Minibinder changes against a Rhodococcus EVE domain-containing protein

Target, an EVE domain-containing protein from Rhodococcus sp. RD6.2 (possibly one domain of it): MVGFMDRKTFVLLWDGSENGYPAKDRARDRQLTAQGRKAPTRWSFGQGHGDPHIGDRVFLHRTGKRNGIIASGWILADGVEWATHWSDSNALAPYIQVEWDVLVHTDDRLVYEAMKHGMPEFRFPILNSGRAVHSPSDHDLEIAWEKHLAGGERAG

Starting binder, 87 residues: MSRRYEGLTREERIQEEFLERLEEAALVLYDFLNYEADDDESERRAEEIVRELIRVSSAVNQGDFSGFDAVIEGFEQFIADERRRRR

In silico complex, binder last:
Amino acid sequence: MVGFMDRKTFVLLWDGSENGYPAKDRARDRQLTAQGRKAPTRWSFGQGHGDPHIGDRVFLHRTGKRNGIIASGWILADGVEWATHWSDSNALAPYIQVEWDVLVHTDDRLVYEAMKHGMPEFRFPILNSGRAVHSPSDHDLEIAWEKHLAGGERAG
Amino acid sequence: MSRRYEGLTREERIQEEFLERLEEAALVLYDFLNYEADDDESERRAEEIVRELIRVSSAVNQGDFSGFDAVIEGFEQFIADERRRRR
Repeated sequence: MVGFMDRKTFVLLWDGSENGYPAKDRARDRQLTAQGRKAPTRWSFGQGHGDPHIGDRVFLHRTGKRNGIIASGWILADGVEWATHWSDSNALAPYIQVEWDVLVHTDDRLVYEAMKHGMPEFRFPILNSGRAVHSPSDHDLEIAWEKHLAGGERAG
Repeated sequence: MSRRYEGLTREERIQEEFLERLEEAALVLYDFLNYEADDDESERRAEEIVRELIRVSSAVNQGDFSGFDAVIEGFEQFIADERRRRR
């Protein structure tokens, strides 16, 4: 039923904390994606809403001082899986299975101001993990990300 | 046509109004962090409030408004403290 007809784009959040994404894991995942490989991981999907499906697009947004997009990837399974919260063994959190196709260093992020410039119809800021990015902003975000990754090597 | 309120029930509209106020506070803090912060303590406080705004925003999306007043009061106190410090 689902698939190409209804692909969605979501933004996931990382607060810059070591506990949220350890430096060793980030370095490993950056190297994998730099080699053209996928970096599988699990990520919190807000309150479990949003109806994520296999093949949906995700971007990882660092919040706070060094805000911006640091990763892109794809959802690997339908829905959320409720599992023990990473910091509270008595609580459940909703997780999605994702694979990054690109992860950059925070210093190489698509900075927040460039996102805002590239996505003129999108309502900023993004305050919820799992925030949906609706047309045309999903397309705008892809273009802004691709331009950023090209490093400004465009002719012209 | 504004998409923020399009097709929303009354309850969903109320949630969006709370989210809008949280978003406005976050934009001010991002501007502070990007352009105005000049000491580590002010940066730390601003980043903590941003994390709190995110946490409360998630709760508001679930219809839980209980944290709203506290985070907005903390934000307003931070702004007042920064204005006093910079006079």

The site is mostly loops. Target Leu13, Pro125 and Leu127 offer nonpolar surface, with charged Lys65 and Arg123 nearby and a helix bearing Tyr112, Glu113 and Lys116. The binder's first helix lies against target Pro125, Leu127 and Tyr112, while its second runs from target Lys65 past Leu13 to Asn128 and Gln47. All complexes here are computed models, and the binding outcomes are predictions drawn from them, not measurements. Every change is in the binder, and each mutant is built on and compared with the reference, the best design so far.

Glu16→Gln + Glu23→Gln + Ser58→Tyr greatly reduces predicted binding, and the model finds no reliable pose. Neutralizing Glu23 removes the charge behind its salt bridge to target Arg123. Tyrosine also adds bulk where serine only grazed target Gln47 and Asn128, so either could be responsible.

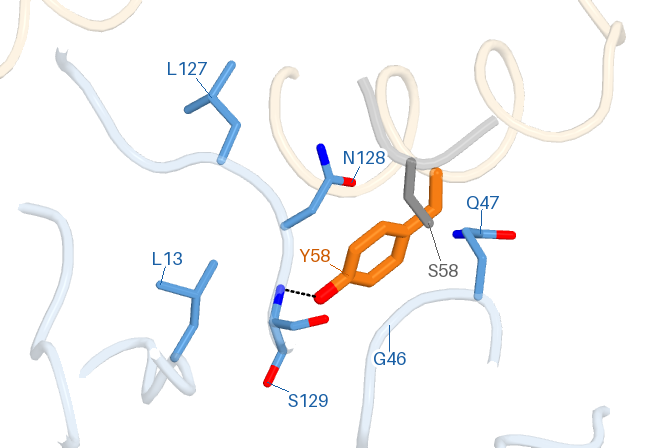
Ser58→Tyr near target Gln47 and Asn128, with the old side chain gray, the new one orange and target residues blue. These views use one predicted model apiece and draw its polar contacts as dashes; the description keeps to bonds found in a majority of the models.

Glu23→Arg + Asn34→Ser + Ser58→Asn is far less likely to bind, by the model, and has no settled placement. Binder Asn34 and Ser58 made only marginal contact, so suspicion falls on putting a positive charge opposite target Arg123.

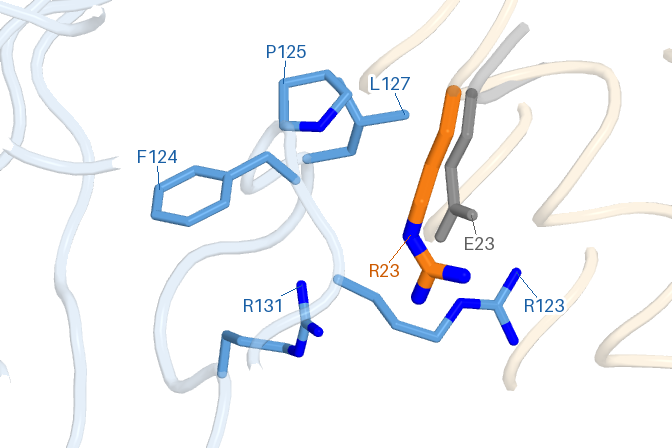
Glu23→Arg beside target Arg123, Pro125 and Leu127.

With Glu23→Arg + Ile54→Phe, predicted binding drops steeply. The new contacts are uncertain. Besides the charge reversal, a rigid ring may fit poorly where Ile54, on the second helix, nestled against target Leu13, Thr63 and Leu127.

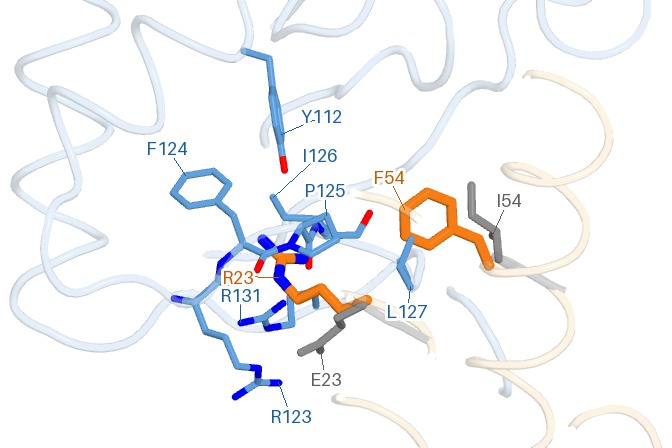
Ile54→Phe and Glu23→Arg overlaid on the reference pose, with target Arg123, Pro125 and Leu127.

Tyr30→Gly + Glu47→Asp + Ser57→Gly leaves predicted binding much reduced, with no dependable complex. The original residues hydrogen-bonded to the target's Gly64 backbone, Lys65 backbone and Asn128, respectively. Glycine removes side chains and tends to loosen helices, while aspartate shortens the reach, so all may contribute.

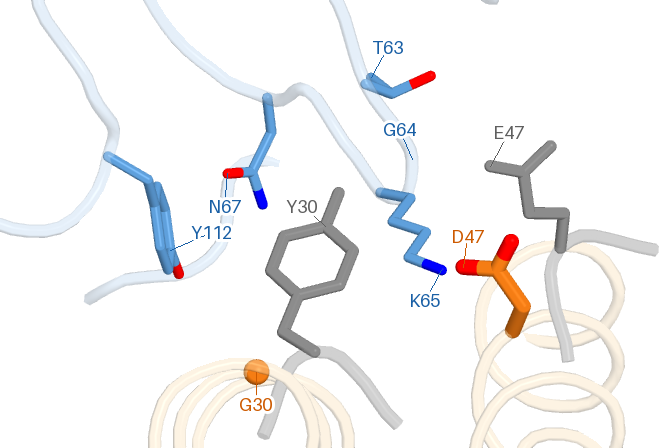
Tyr30→Gly and Glu47→Asp near target Gly64, Lys65 and Tyr112.

Glu16→Met + Tyr35→Trp + Arg51→Tyr makes binding far less likely in the model, which cannot place the mutant reliably. Of these binder residues, only Arg51 had substantial contact, against target Asp15. Losing a positive charge beside that carboxylate is a plausible cost.

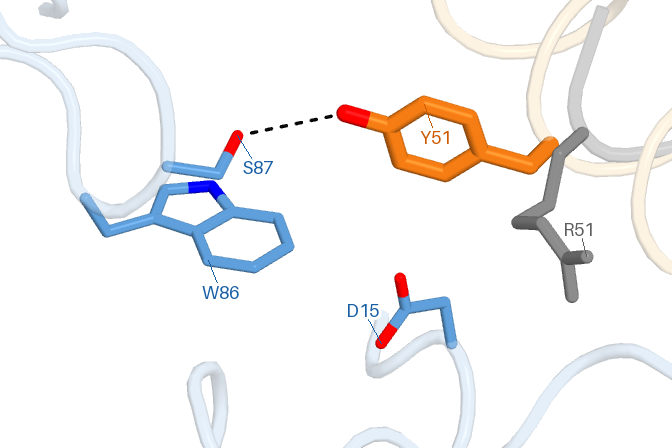
Arg51→Tyr with target Asp15, Trp86 and Ser87.

For Glu23→Tyr + Asn61→Met, predicted binding is sharply reduced. Tyr23 rests on target Arg123, Pro125 and Leu127 but loses the salt bridge, and Met61 trades a hydrogen bond to target Asn128 for packing against it and Gln47. Binder Arg4 no longer holds its like charge close to target Arg123, yet that relief and the new packing apparently do not offset the losses.

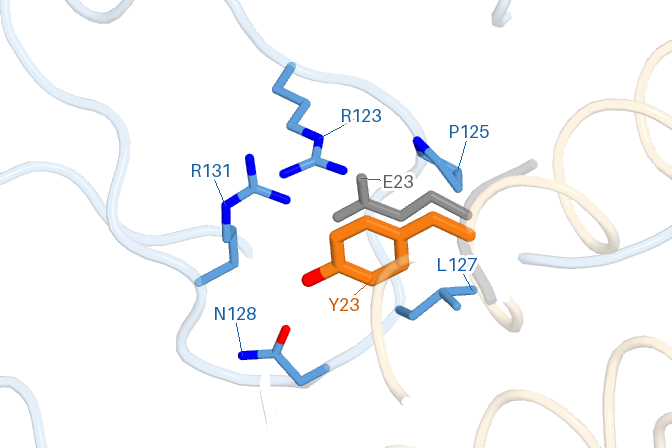
Glu23→Tyr among target Arg123, Pro125 and Leu127.

Glu23→Asp + Tyr30→Arg causes a large fall in predicted binding and leaves the pose unresolved. Aspartate keeps the charge but may not reach target Arg123. Arginine gives up the aromatic ring that lay against target Gly64, Asn67 and Tyr112.

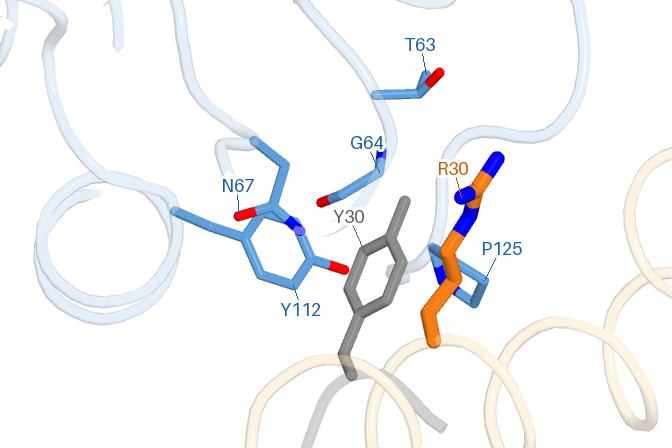
Tyr30→Arg near target Gly64, Asn67 and Tyr112.

Arg4→Asp + Val50→His + Ser58→His is much less likely to bind, by the model. An acid in the binder's loop should ease repulsion from target Arg123, but the histidines may crowd target Gly64, Gln47 and Asn128. Without a trustworthy pose, the contacts cannot settle this.

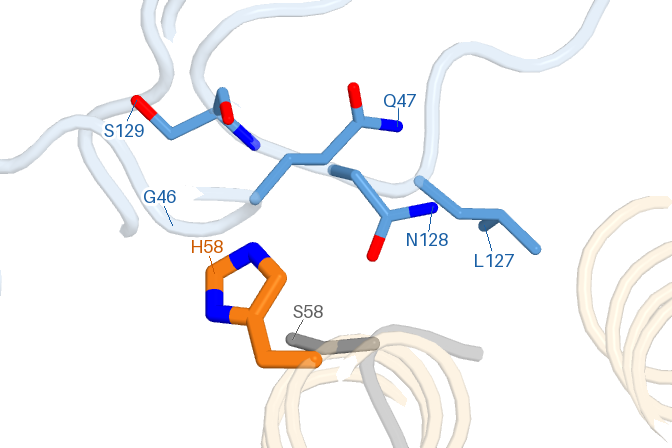
Ser58→His beside target Gln47 and Asn128.

After Leu22→Tyr + Ala26→Gly + Arg51→Lys, predicted binding is far lower and no clear arrangement emerges. Glycine removes the methyl group that touched target Leu127 and may weaken the first helix. The larger Tyr22, or the shorter Lys51 opposite target Asp15, could also matter.

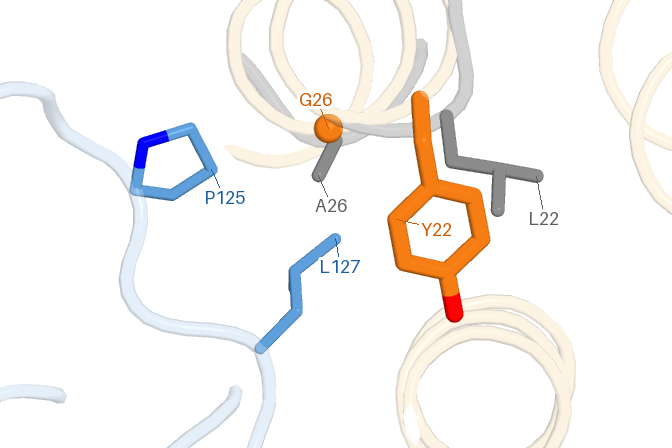
Leu22→Tyr and Ala26→Gly overlaid on the reference pose, with target Pro125 and Leu127.

Glu23→Leu + Gln62→Arg strongly reduces predicted binding, leaving the binder's position uncertain. Leucine could suit target Pro125 and Leu127 but cannot pair with Arg123. Arginine adds length and charge where binder Gln62 lay against target Gln47.

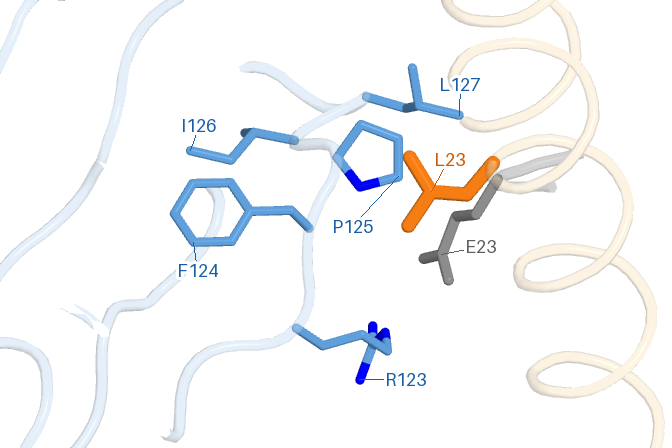
Glu23→Leu overlaid on the reference pose, near target Arg123, Pro125 and Leu127.

Leu27→Arg + Glu36→Ile + Asn61→Met improves predicted binding and replaces the starting design as the reference. Arg27 keeps leucine's contact with target Pro125 and adds a hydrogen bond to the backbone of target Phe124, suggesting that a long side chain with a polar tip suits this spot. Met61 exchanges its predecessor's hydrogen bond for packing against target Gln47 and Asn128, and binder Asn34 gains a hydrogen bond to target Asn67. Position 36 has no steady target contact before or after. No single change can be credited.

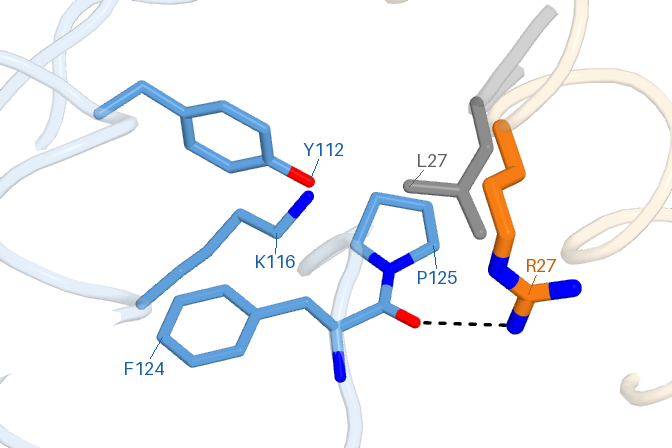
Leu27→Arg with target Tyr112, Phe124 and Pro125.

Glu16→Arg + Glu47→Val is far less likely to bind, by the model, and gives no credible pose. Glu16 had no steady contact, whereas Glu47 lay along target Gly64 and Lys65 and hydrogen-bonded to the latter's backbone. Valine's side chain cannot make that bond, so it is the likelier cause.

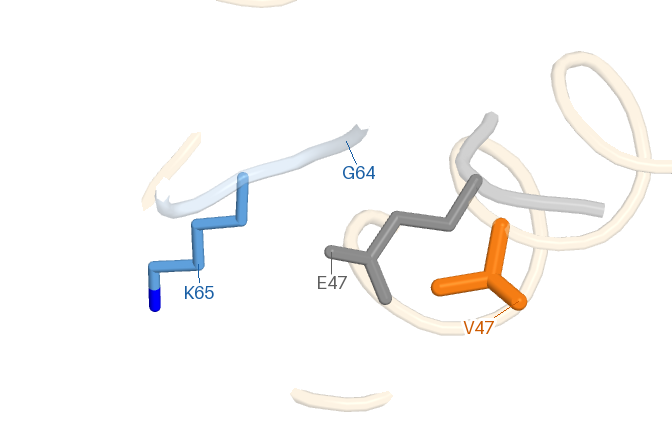
Glu47→Val overlaid on the reference pose, beside target Gly64 and Lys65.

With Arg27→Lys + Ser57→Thr, predicted binding is improved, and both changes carry forward. Lys27 still touches target Pro125 and Thr57 touches target Leu127, but the hydrogen bonds to target Phe124 and Asn128 are gone. Threonine's extra methyl may suit the leucine surface, though the contacts do not really explain the gain.

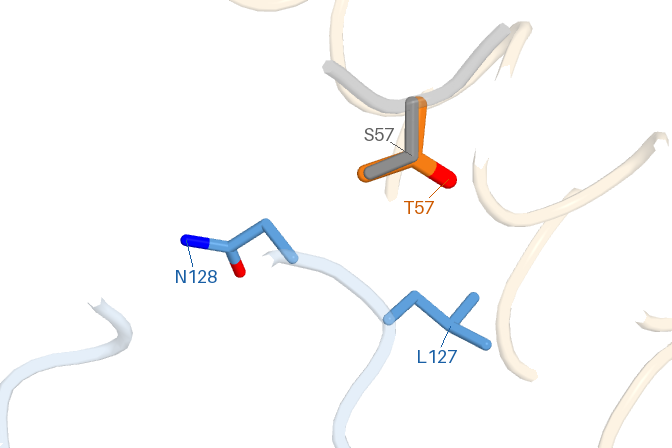
Ser57→Thr beside target Leu127 and Asn128.

Lys27→Arg + Leu33→Gly lowers predicted binding drastically, and the mutant cannot be placed with confidence. Arg27 was accommodated in an earlier reference, which points toward Gly33. It removes the side chain covering target Gly64 and Lys65 and may destabilize the first helix.

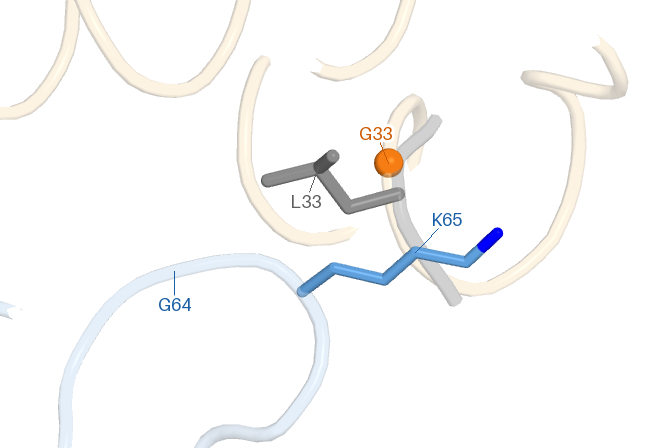
Leu33→Gly next to target Gly64 and Lys65.

For Lys27→Leu + Ile54→Phe + Gln62→Arg, the model makes binding much less likely and offers no firm pose. Leu27 was tolerated at the start, and Gln62 only brushes target Gln47 in the reference. Crowding by Phe54 against target Leu13, Thr63 and Leu127 is plausible, although Phe54 and Arg62 have each appeared only in unfavorable combinations.

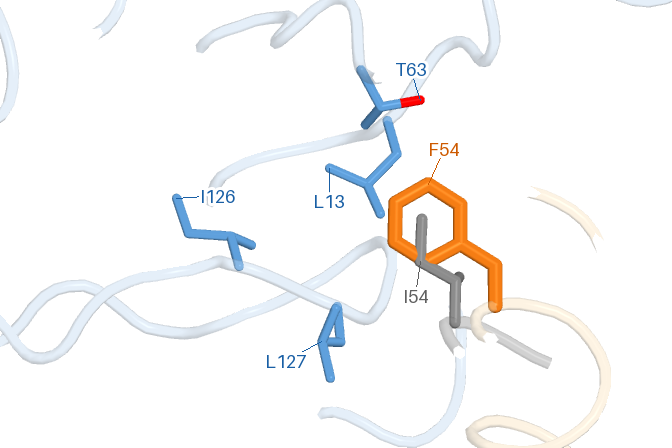
Ile54→Phe among target Leu13, Thr63 and Leu127.

Lys27→Glu + Tyr35→Lys is more likely to bind, by the model, and becomes the reference. Glu27 retains contact with target Pro125, packs against and hydrogen-bonds to target Tyr112, and forms a salt bridge with target Lys116. Binder Glu23 also picks up contact with target Pro125. Lys35 only skims target Glu113, losing tyrosine's hydrogen bond and packing there. The new charge pairing at position 27 is the likelier source of the gain, though it is not isolated.

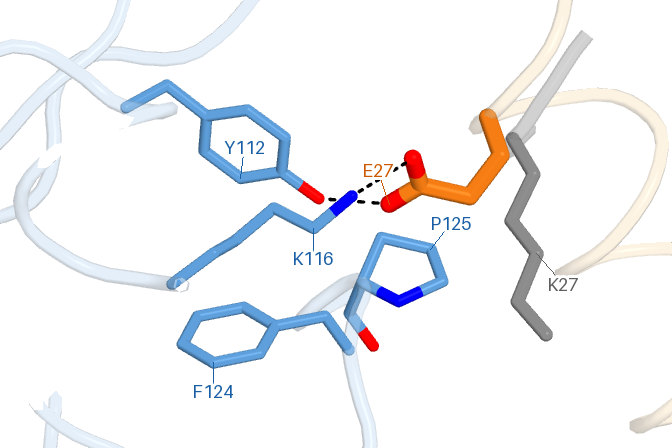
Lys27→Glu with target Tyr112, Lys116 and Pro125.

Glu27→Leu + Glu43→Asn reduces predicted binding, so the reference stands. Leu27 lies against target Phe124 and Pro125 but gives up the bonds to target Tyr112 and Lys116. Asn43 still touches target Lys65, without the salt bridge. Packing alone apparently does not replace these polar interactions.

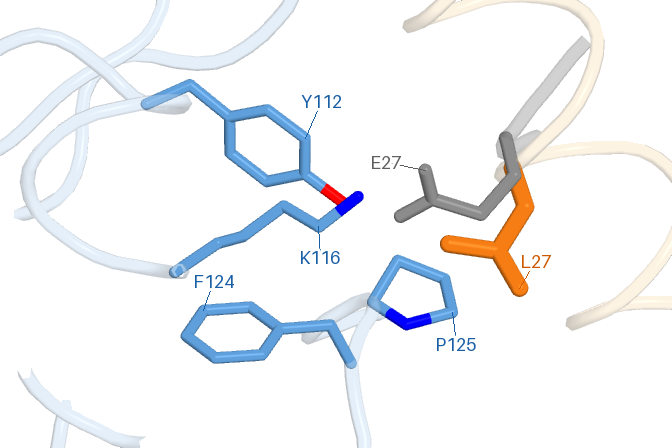
Glu27→Leu near target Tyr112, Lys116, Phe124 and Pro125.

The best design overall carries Leu27→Glu + Tyr35→Lys + Glu36→Ile + Ser57→Thr + Asn61→Met. Its predicted binding is greatly improved over the start, and its interface is modeled with confidence.

Final binder: MSRRYEGLTREERIQEEFLERLEEAAEVLYDFLNKIADDDESERRAEEIVRELIRVTSAVMQGDFSGFDAVIEGFEQFIADERRRRR

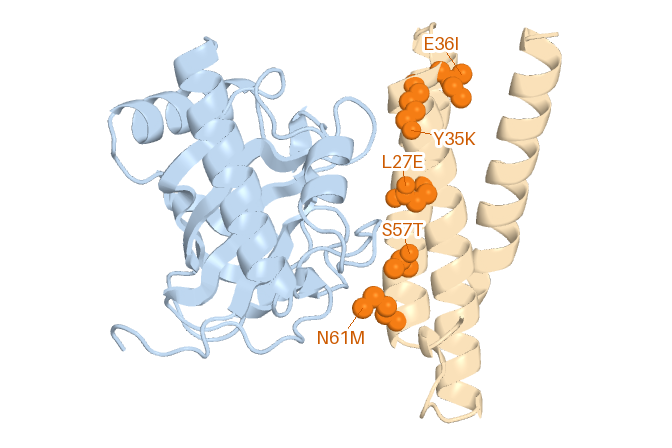
The whole final complex, with the target pale blue, the binder pale orange and side chains that differ from the start as orange spheres.

The predictions favor a binder that covers the target's nonpolar patch with modestly sized side chains: Ala26 and Thr57 on target Leu127, and Ile54 across target Leu13, Thr63 and Leu127. Aromatic Tyr30 and aliphatic Leu33 cover the target loop around Gly64, and flexible Met61 rests on target Asn128.

Around that patch they favor matched charges and hydrogen bonds. Binder position 27 accepts several side chains, but the best combination has glutamate reaching target Tyr112 and Lys116. Binder Glu43 and Glu47 engage target Lys65, Arg51 pairs with target Asp15, and the amides Asn34 and Gln62 bond to target Asn67 and Gln47. Glutamate is also the safest choice at position 23, since every mutant replacing it fares far worse, although the final model shows it against target Pro125 without the original salt bridge.

The predictions disfavor combinations that put glycine at helical contact positions, introduce rings at binder positions 54 or 58, or remove the acids facing the target's lysines. Because every mutant carries several changes, each of these single-position preferences remains an inference.